The chemical problem at this site on beta-phosphoglucomutase was one of mixed surfaces. Nonpolar and aromatic side chains lay among charged groups and glycine-rich turns with accessible backbone, so a binder had to cover the greasy parts without leaving polar groups stranded away from water.

Target sequence: MPRIEAFIFDLDGVITDTAEYHYLAWKQLADEEGYPFTREDNEQLRGVSRRESLNRLLKGAPIAEEKAQEYMERKNQYYKHYLNEITPANALPNVPEFLRAARLAGVKLGIGSASKNAVDVLQRLQLMDAFDAVGDGYSVVNAKPAPDLFIWVAGRLGVNPSHAVVFEDAEAGIDAALQGGFWTVGVGAEHNVYRAHLKAPNGLAELDVISLMQHFQAL

The starting design was a 65-residue minibinder with an N-terminal loop and two helices: SVSFSGFTREELITRLENAIKTVQRMIQSVEEAQKQGNDTESIRELRRNLLRILKYLQEELQELQ

Folding the sequences together gives this model.
């Protein structure tokens, strides 16, 4: 029997890049409240929580908790509005082709995203039907680097973690997959994914499904 | 490049032990949801799959020991 039965993907940074929409949502809030906010400022928000993003936008300025919650909720509503601009063209290079090749190879496909907006994004990408299971920000209590989300997806797919490959661009996600007993492919900046079994800095576009499966099956 | 010799037998055992503990915790969480009245077909299917995963991980661990 084949050793690799499933591929499980993070959404942001692997399937699509929503960084521009996060920037636009924060920029709109910042403009309305009179805070300076540039694309360079936005680069400091990569990989941090919504709360920490707000703290960095405020540059240490004090804020009452009730107002902070209102800002974060308003930013999320703006972000959800910008998700309406997502089209299939927003899939990262070679993503639809890679997913199709994996399905033709008989591999089950899953999403493991911390985002509560993952289903909406996948629907707008017209990729929801590519996946047999979608784990999102509602699926588990313990977030990455806990392995819970990827194990939940493996459970929905009915596959063993040691027969699945997780694709991730973030250190917490690679750590979650390793703790869950998954094989790992790290995409993007190497310093975020140095513990991954394989690294593909340019994303799925530099990977071939059959070669990838042969690599892990030879182990 | 990838180094598959970076995972010793002992490291594989530790990862399997951690995965088993996580699956057991998730099964407990699912069973608690069922006791609280959230006993849908979707939850029953997840529980069955988690139990199958648990058995498989335990068998893998036994083979390494």

All structures and binding changes here were computed, and none was seen in an experiment. Each trial was compared with the baseline, the best design up to that point.

## Trial 1: position 7

Mutating the binder's phenylalanine 7 to methionine was expected to make little difference. In the N-terminal loop, Phe7 had rested against the target's Leu178, whereas methionine found no lasting partner. That contact apparently mattered little, and the baseline stood.

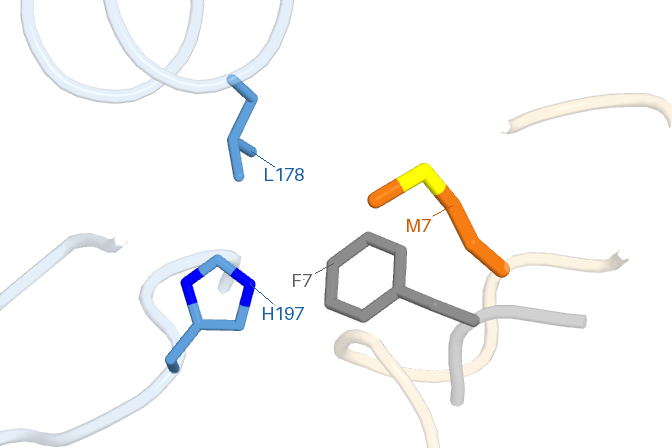
Phenylalanine 7 to methionine near Leu178 and His197, with the old side chain gray, the new one orange and target residues blue. Each close-up shows one of several predicted models, with close polar atoms joined by dashes; the discussion ignores those that don't recur across predictions.

## Trial 2: position 60

Glutamate 60 to asparagine, in helix 2, was expected to hurt. Glu60 had hydrogen-bonded to the target's Ser162, and the mutant could not be placed reliably. The shorter, neutral amide may have lacked the carboxylate's reach or accepting strength. Glutamate stayed.

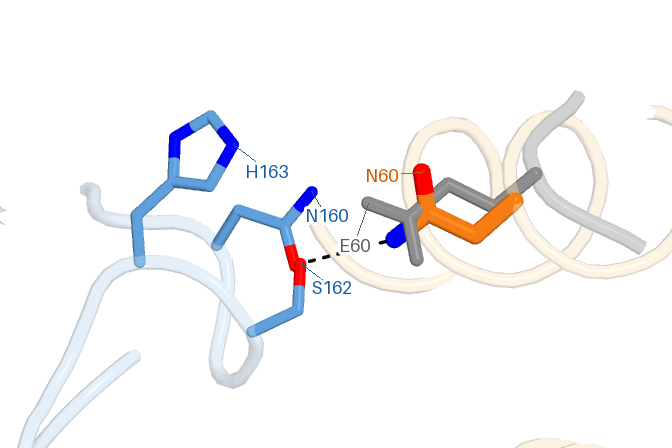
Glutamate 60 to asparagine beside the target's Asn160, Ser162 and His163.

## Trial 3: positions 3, 45 and 56

Together, serine 3 to asparagine, glutamate 45 to glutamine and tyrosine 56 to tryptophan were expected to help greatly. In helix 2, Tyr56 had lain against the target's Asn160 and hydrogen-bonded to His163. Trp56 gave up that bond but spread across Gly158, Val159 and Asn160, plausibly because a broad ring suits a loop with exposed backbone. Asn3 only grazed the target's Leu219, and neither residue at position 45 made steady contact.

The binder also shifted. Its Phe7 reached the target's Trp183, and its Arg15 met Ser162 and hydrogen-bonded to the Gly181 backbone, while contacts with Asp148, Trp152 and Arg156 were lost. No single mutation could be credited, and all three entered the baseline.

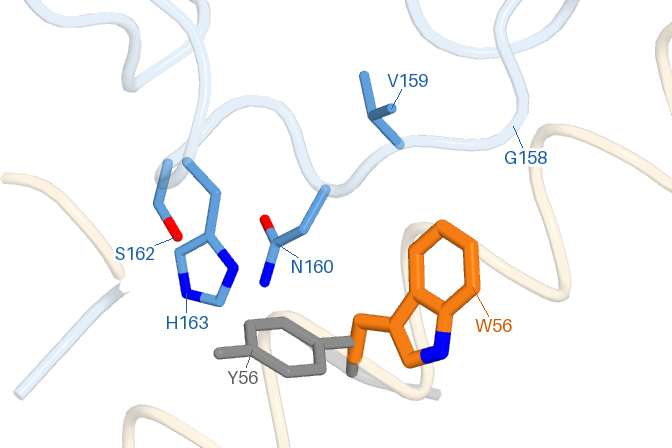
Tyrosine 56 to tryptophan with the target's Gly158, Val159, Asn160, Ser162 and His163.

## Trial 4: positions 7, 15 and 29

A large predicted loss followed from combining phenylalanine 7 to methionine, arginine 15 to histidine and serine 29 to arginine. Phe7 had covered the target's Trp183 and His197, but Met7 merely brushed Leu178. His15, in helix 1, also lay by Leu178, abandoning arginine's contacts with Ser162, Gly181 and Trp183. Position 29 had no steady partner either way.

The pose moved, costing Trp56 its hold on the target's Gly158 and Val159. Blame could not be apportioned, and the set was dropped.

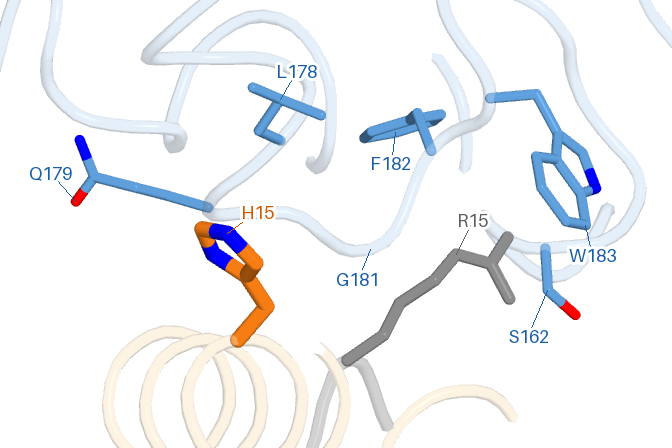
Arginine 15 to histidine among the target's Ser162, Leu178, Gly181 and Trp183.

## Trial 5: position 60

Changing glutamate 60 to leucine was expected to hurt badly. In this baseline, Glu60 hydrogen-bonded to the target's Asn160, Ser162 and His163. Leucine cannot form such bonds, which probably explained why no dependable binding arrangement emerged. It was discarded.

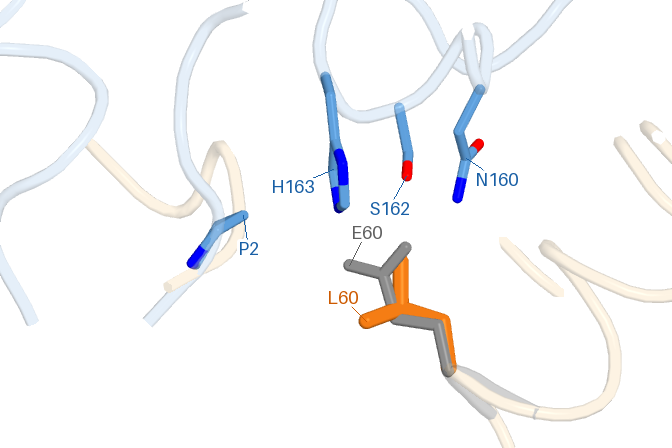
Glutamate 60 to leucine, overlaid on the earlier pose, near the target's Asn160, Ser162 and His163.

## Trial 6: position 46

Leucine 46 to tryptophan was expected to help. From helix 2, leucine had packed against the target's Trp152, while the larger indole reached Ile151 as well. Fuller coverage of this hydrophobic patch seemingly outweighed packing lost by the binder's Arg15, Thr22 and Ile53. Trp46 joined the baseline.

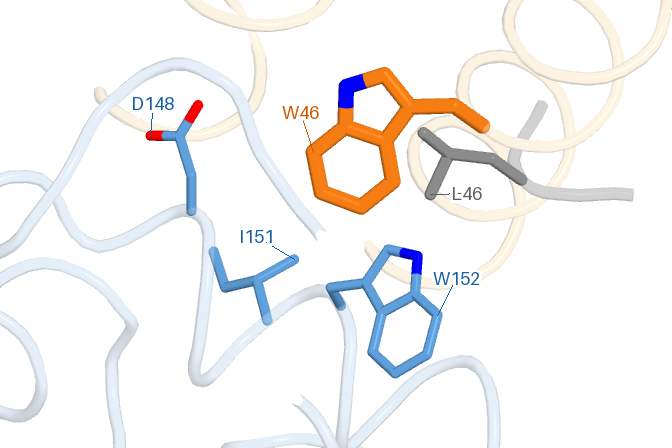
Leucine 46 to tryptophan beside the target's Asp148, Ile151 and Trp152.

## Trial 7: position 56

With tryptophan 56 to glutamine, predicted binding weakened. Glutamine still touched the target's Asn160 but left Gly158 and Val159, suggesting that a slim polar chain could not replace the ring's flat surface. Tryptophan was retained.

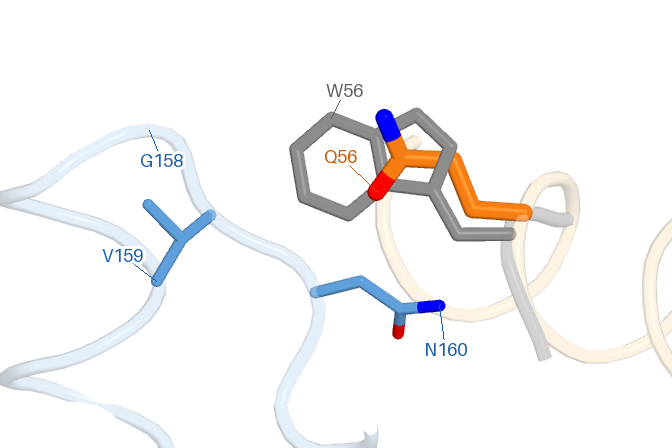
Tryptophan 56 to glutamine against the target's Gly158, Val159 and Asn160.

## Trial 8: position 7

Phenylalanine 7 to leucine was expected neither to help nor to hurt. Leucine kept the contact with the target's Trp183 but lost His197 and Leu219, and the binder's Val2 left Leu198. Those outer contacts looked dispensable, though with no gain the baseline kept Phe7.

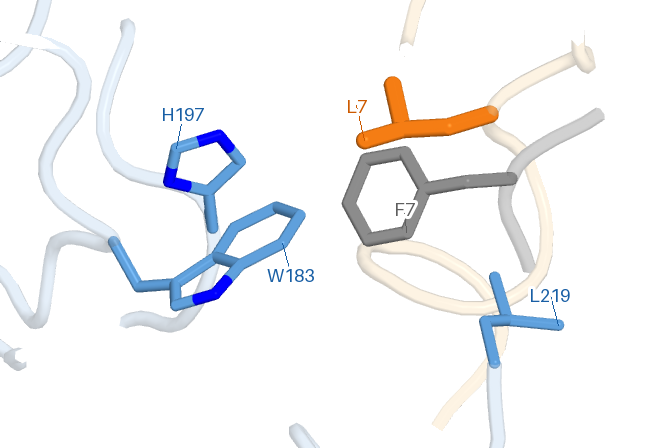
Phenylalanine 7 to leucine near the target's Trp183, His197 and Leu219.

## Trial 9: position 57

Swapping leucine 57 to isoleucine left predicted binding about level. This helix 2 residue had only skimmed the target's Asn160 and Ser162, and its isomer skimmed Asn160, so little packing was at stake. The swap was not kept.

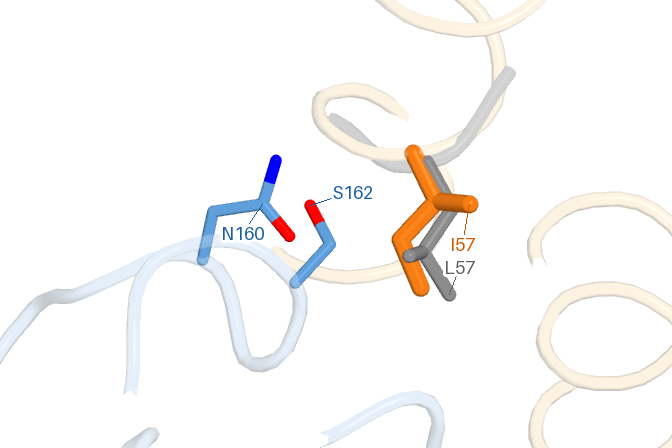
Leucine 57 to isoleucine near the target's Asn160 and Ser162.

## Trial 10: positions 1, 15 and 57

Serine 1 to leucine, arginine 15 to valine and leucine 57 to glutamate were jointly expected to hurt severely. The mutant had no trustworthy pose and was set aside. Ser1 and Leu57 had made only glancing contacts, whereas Arg15 had packed against the target's Ser162 and Trp183 and bonded to the Gly181 backbone. Valine's inability to do that made it a suspect, but this trial could not isolate it.

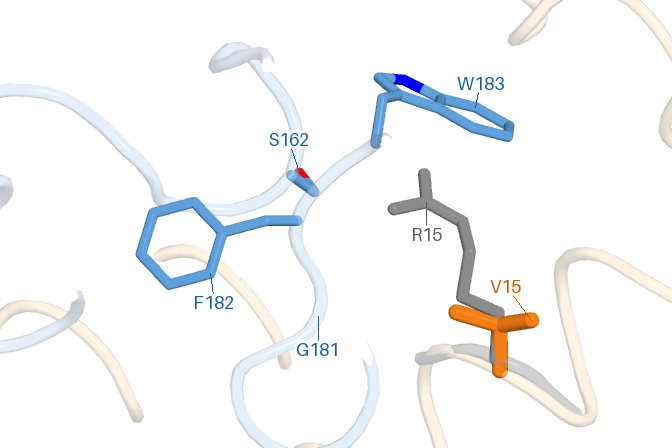
Arginine 15 to valine, overlaid on the earlier pose, with the target's Ser162, Gly181, Phe182 and Trp183.

## Trial 11: position 16

Leucine 16 to phenylalanine, in helix 1, brought a steep predicted decline. Leu16 had scarcely reached the target's Ser162, so lost contacts did not explain why the mutant's placement became uncertain. The ring may have crowded the interface or the binder's own core. Leucine remained.

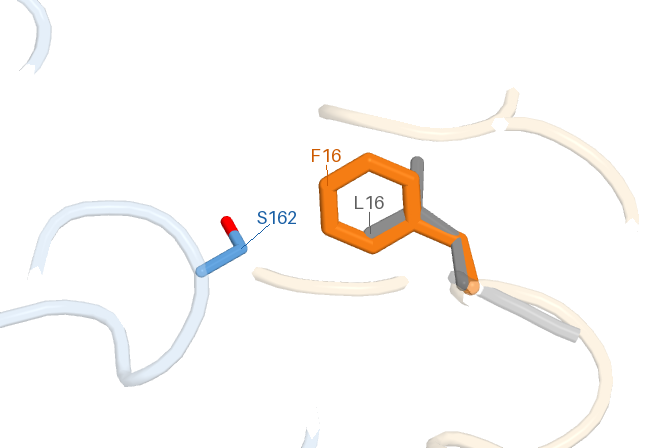
Leucine 16 to phenylalanine, overlaid on the earlier pose, near the target's Ser162.

## Trial 12: position 4

Mutating phenylalanine 4 to alanine was expected to help. The loop's Phe4 had leaned on the target's His215, while alanine only grazed His215 and Leu219. The contacts did not account for the gain, although less bulk might have let the loop settle more easily. Ala4 was carried forward.

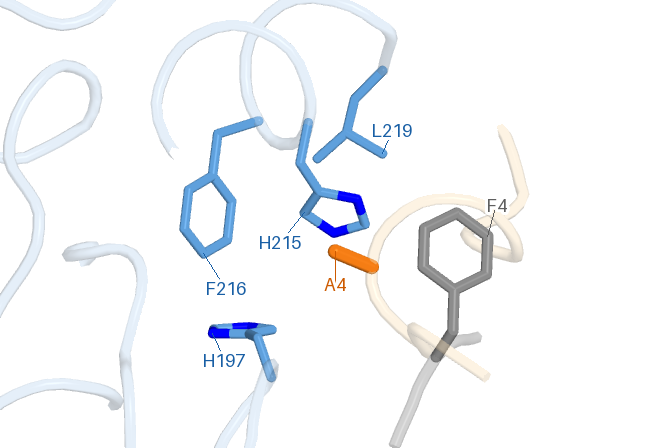
Phenylalanine 4 to alanine, with the old binder overlaid on the new pose, near the target's His197, His215, Phe216 and Leu219.

## Trial 13: positions 12, 52 and 53

The combination of leucine 12 to glycine, arginine 52 to lysine and isoleucine 53 to phenylalanine was expected to do major harm. Leu12 had packed against the target's Trp183 and Ile53 against Pro161, with Arg52 lightly touching Gly155 and Gly158. No convincing pose remained. Glycine could have removed packing and loosened helix 1, or phenylalanine could have been too bulky, but the causes were inseparable. None was adopted.

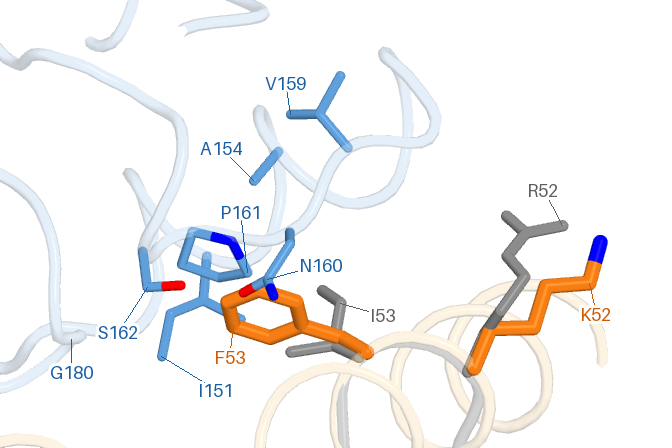
Isoleucine 53 to phenylalanine and arginine 52 to lysine, overlaid on the earlier pose, near the target's Ile151, Ala154, Val159 and Pro161.

## Trial 14: position 46

Tryptophan 46 to isoleucine was expected to hurt. Like the original leucine, isoleucine packed against the target's Trp152 but not Ile151. The binder's Thr22 and Val23 picked up Ile151, and its Arg25 formed a salt bridge with Asp148, but these apparently failed to make up for the indole. Trp46 stayed.

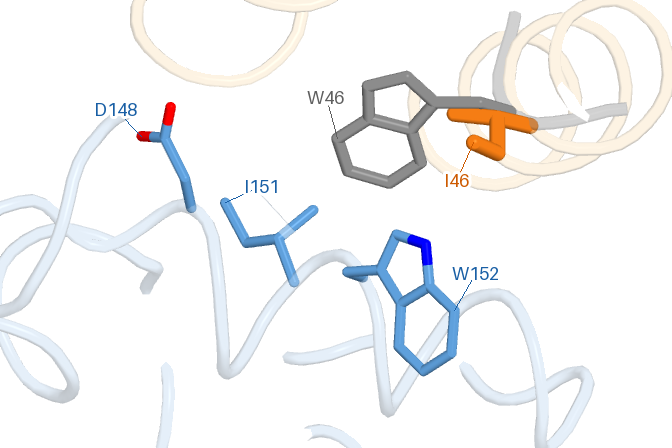
Tryptophan 46 to isoleucine beside the target's Asp148, Ile151 and Trp152.

## Trial 15: position 15

Arginine 15 to leucine caused a sharp drop in predicted binding. Arginine had hydrogen-bonded to the backbone of the target's Ser162 and Gly181 while lying against Trp183. Leucine simply touched Gly181 and was not kept. This lone mutation suggested that arginine's reach and donor groups mattered, consistent with the losses in the histidine and valine combinations.

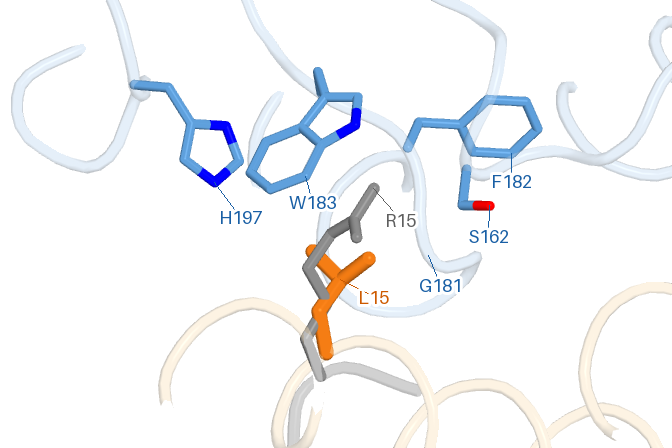
Arginine 15 to leucine among the target's Ser162, Gly181, Phe182, Trp183 and His197.

## The resulting design

The best design came from trial 12: SVNASGFTREELITRLENAIKTVQRMIQSVEEAQKQGNDTESIRQWRRNLLRILKWLQEELQELQ

It carried serine 3 to asparagine, phenylalanine 4 to alanine, glutamate 45 to glutamine, leucine 46 to tryptophan and tyrosine 56 to tryptophan. Its interface was modelled with confidence, and it was expected to bind far better than the start.

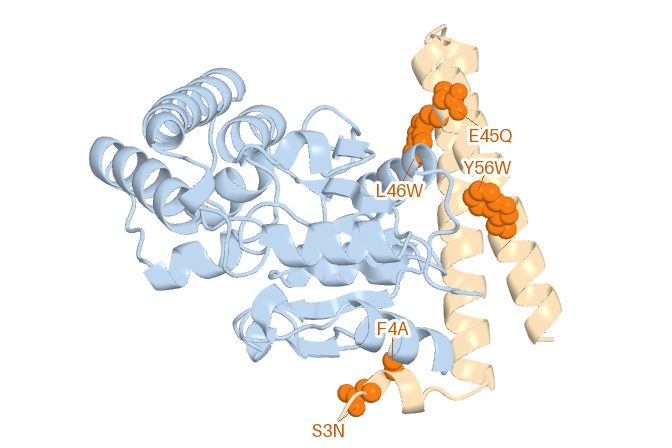
The final complex, with the target pale blue, the binder pale orange and side chains differing from the start as orange spheres.

## What this target wanted

The predictions favored polar anchors combined with broad aromatic packing. Binder position 15 called for arginine's long donor side chain toward the target's Ser162 and Gly181 backbone, and position 60 for glutamate toward Asn160, Ser162 and His163. Tryptophan was preferred at 46, over the target's Ile151 and Trp152, and at 56, across Gly158 to Asn160.

In support, the binder's Leu12 met Trp183, Thr22 met Pro147 and Gln179, Met26 met Asp148 and Ile151, Asn49 met Gly155, and Ile53 met Pro161, though none was tested alone. Positions 7 and 57 tolerated conservative hydrophobic swaps, and alanine was favored over phenylalanine at 4. The changes to avoid, by these predictions, were shorter or nonpolar residues at 15 and 60, smaller side chains at 46 and 56, and phenylalanine at 16.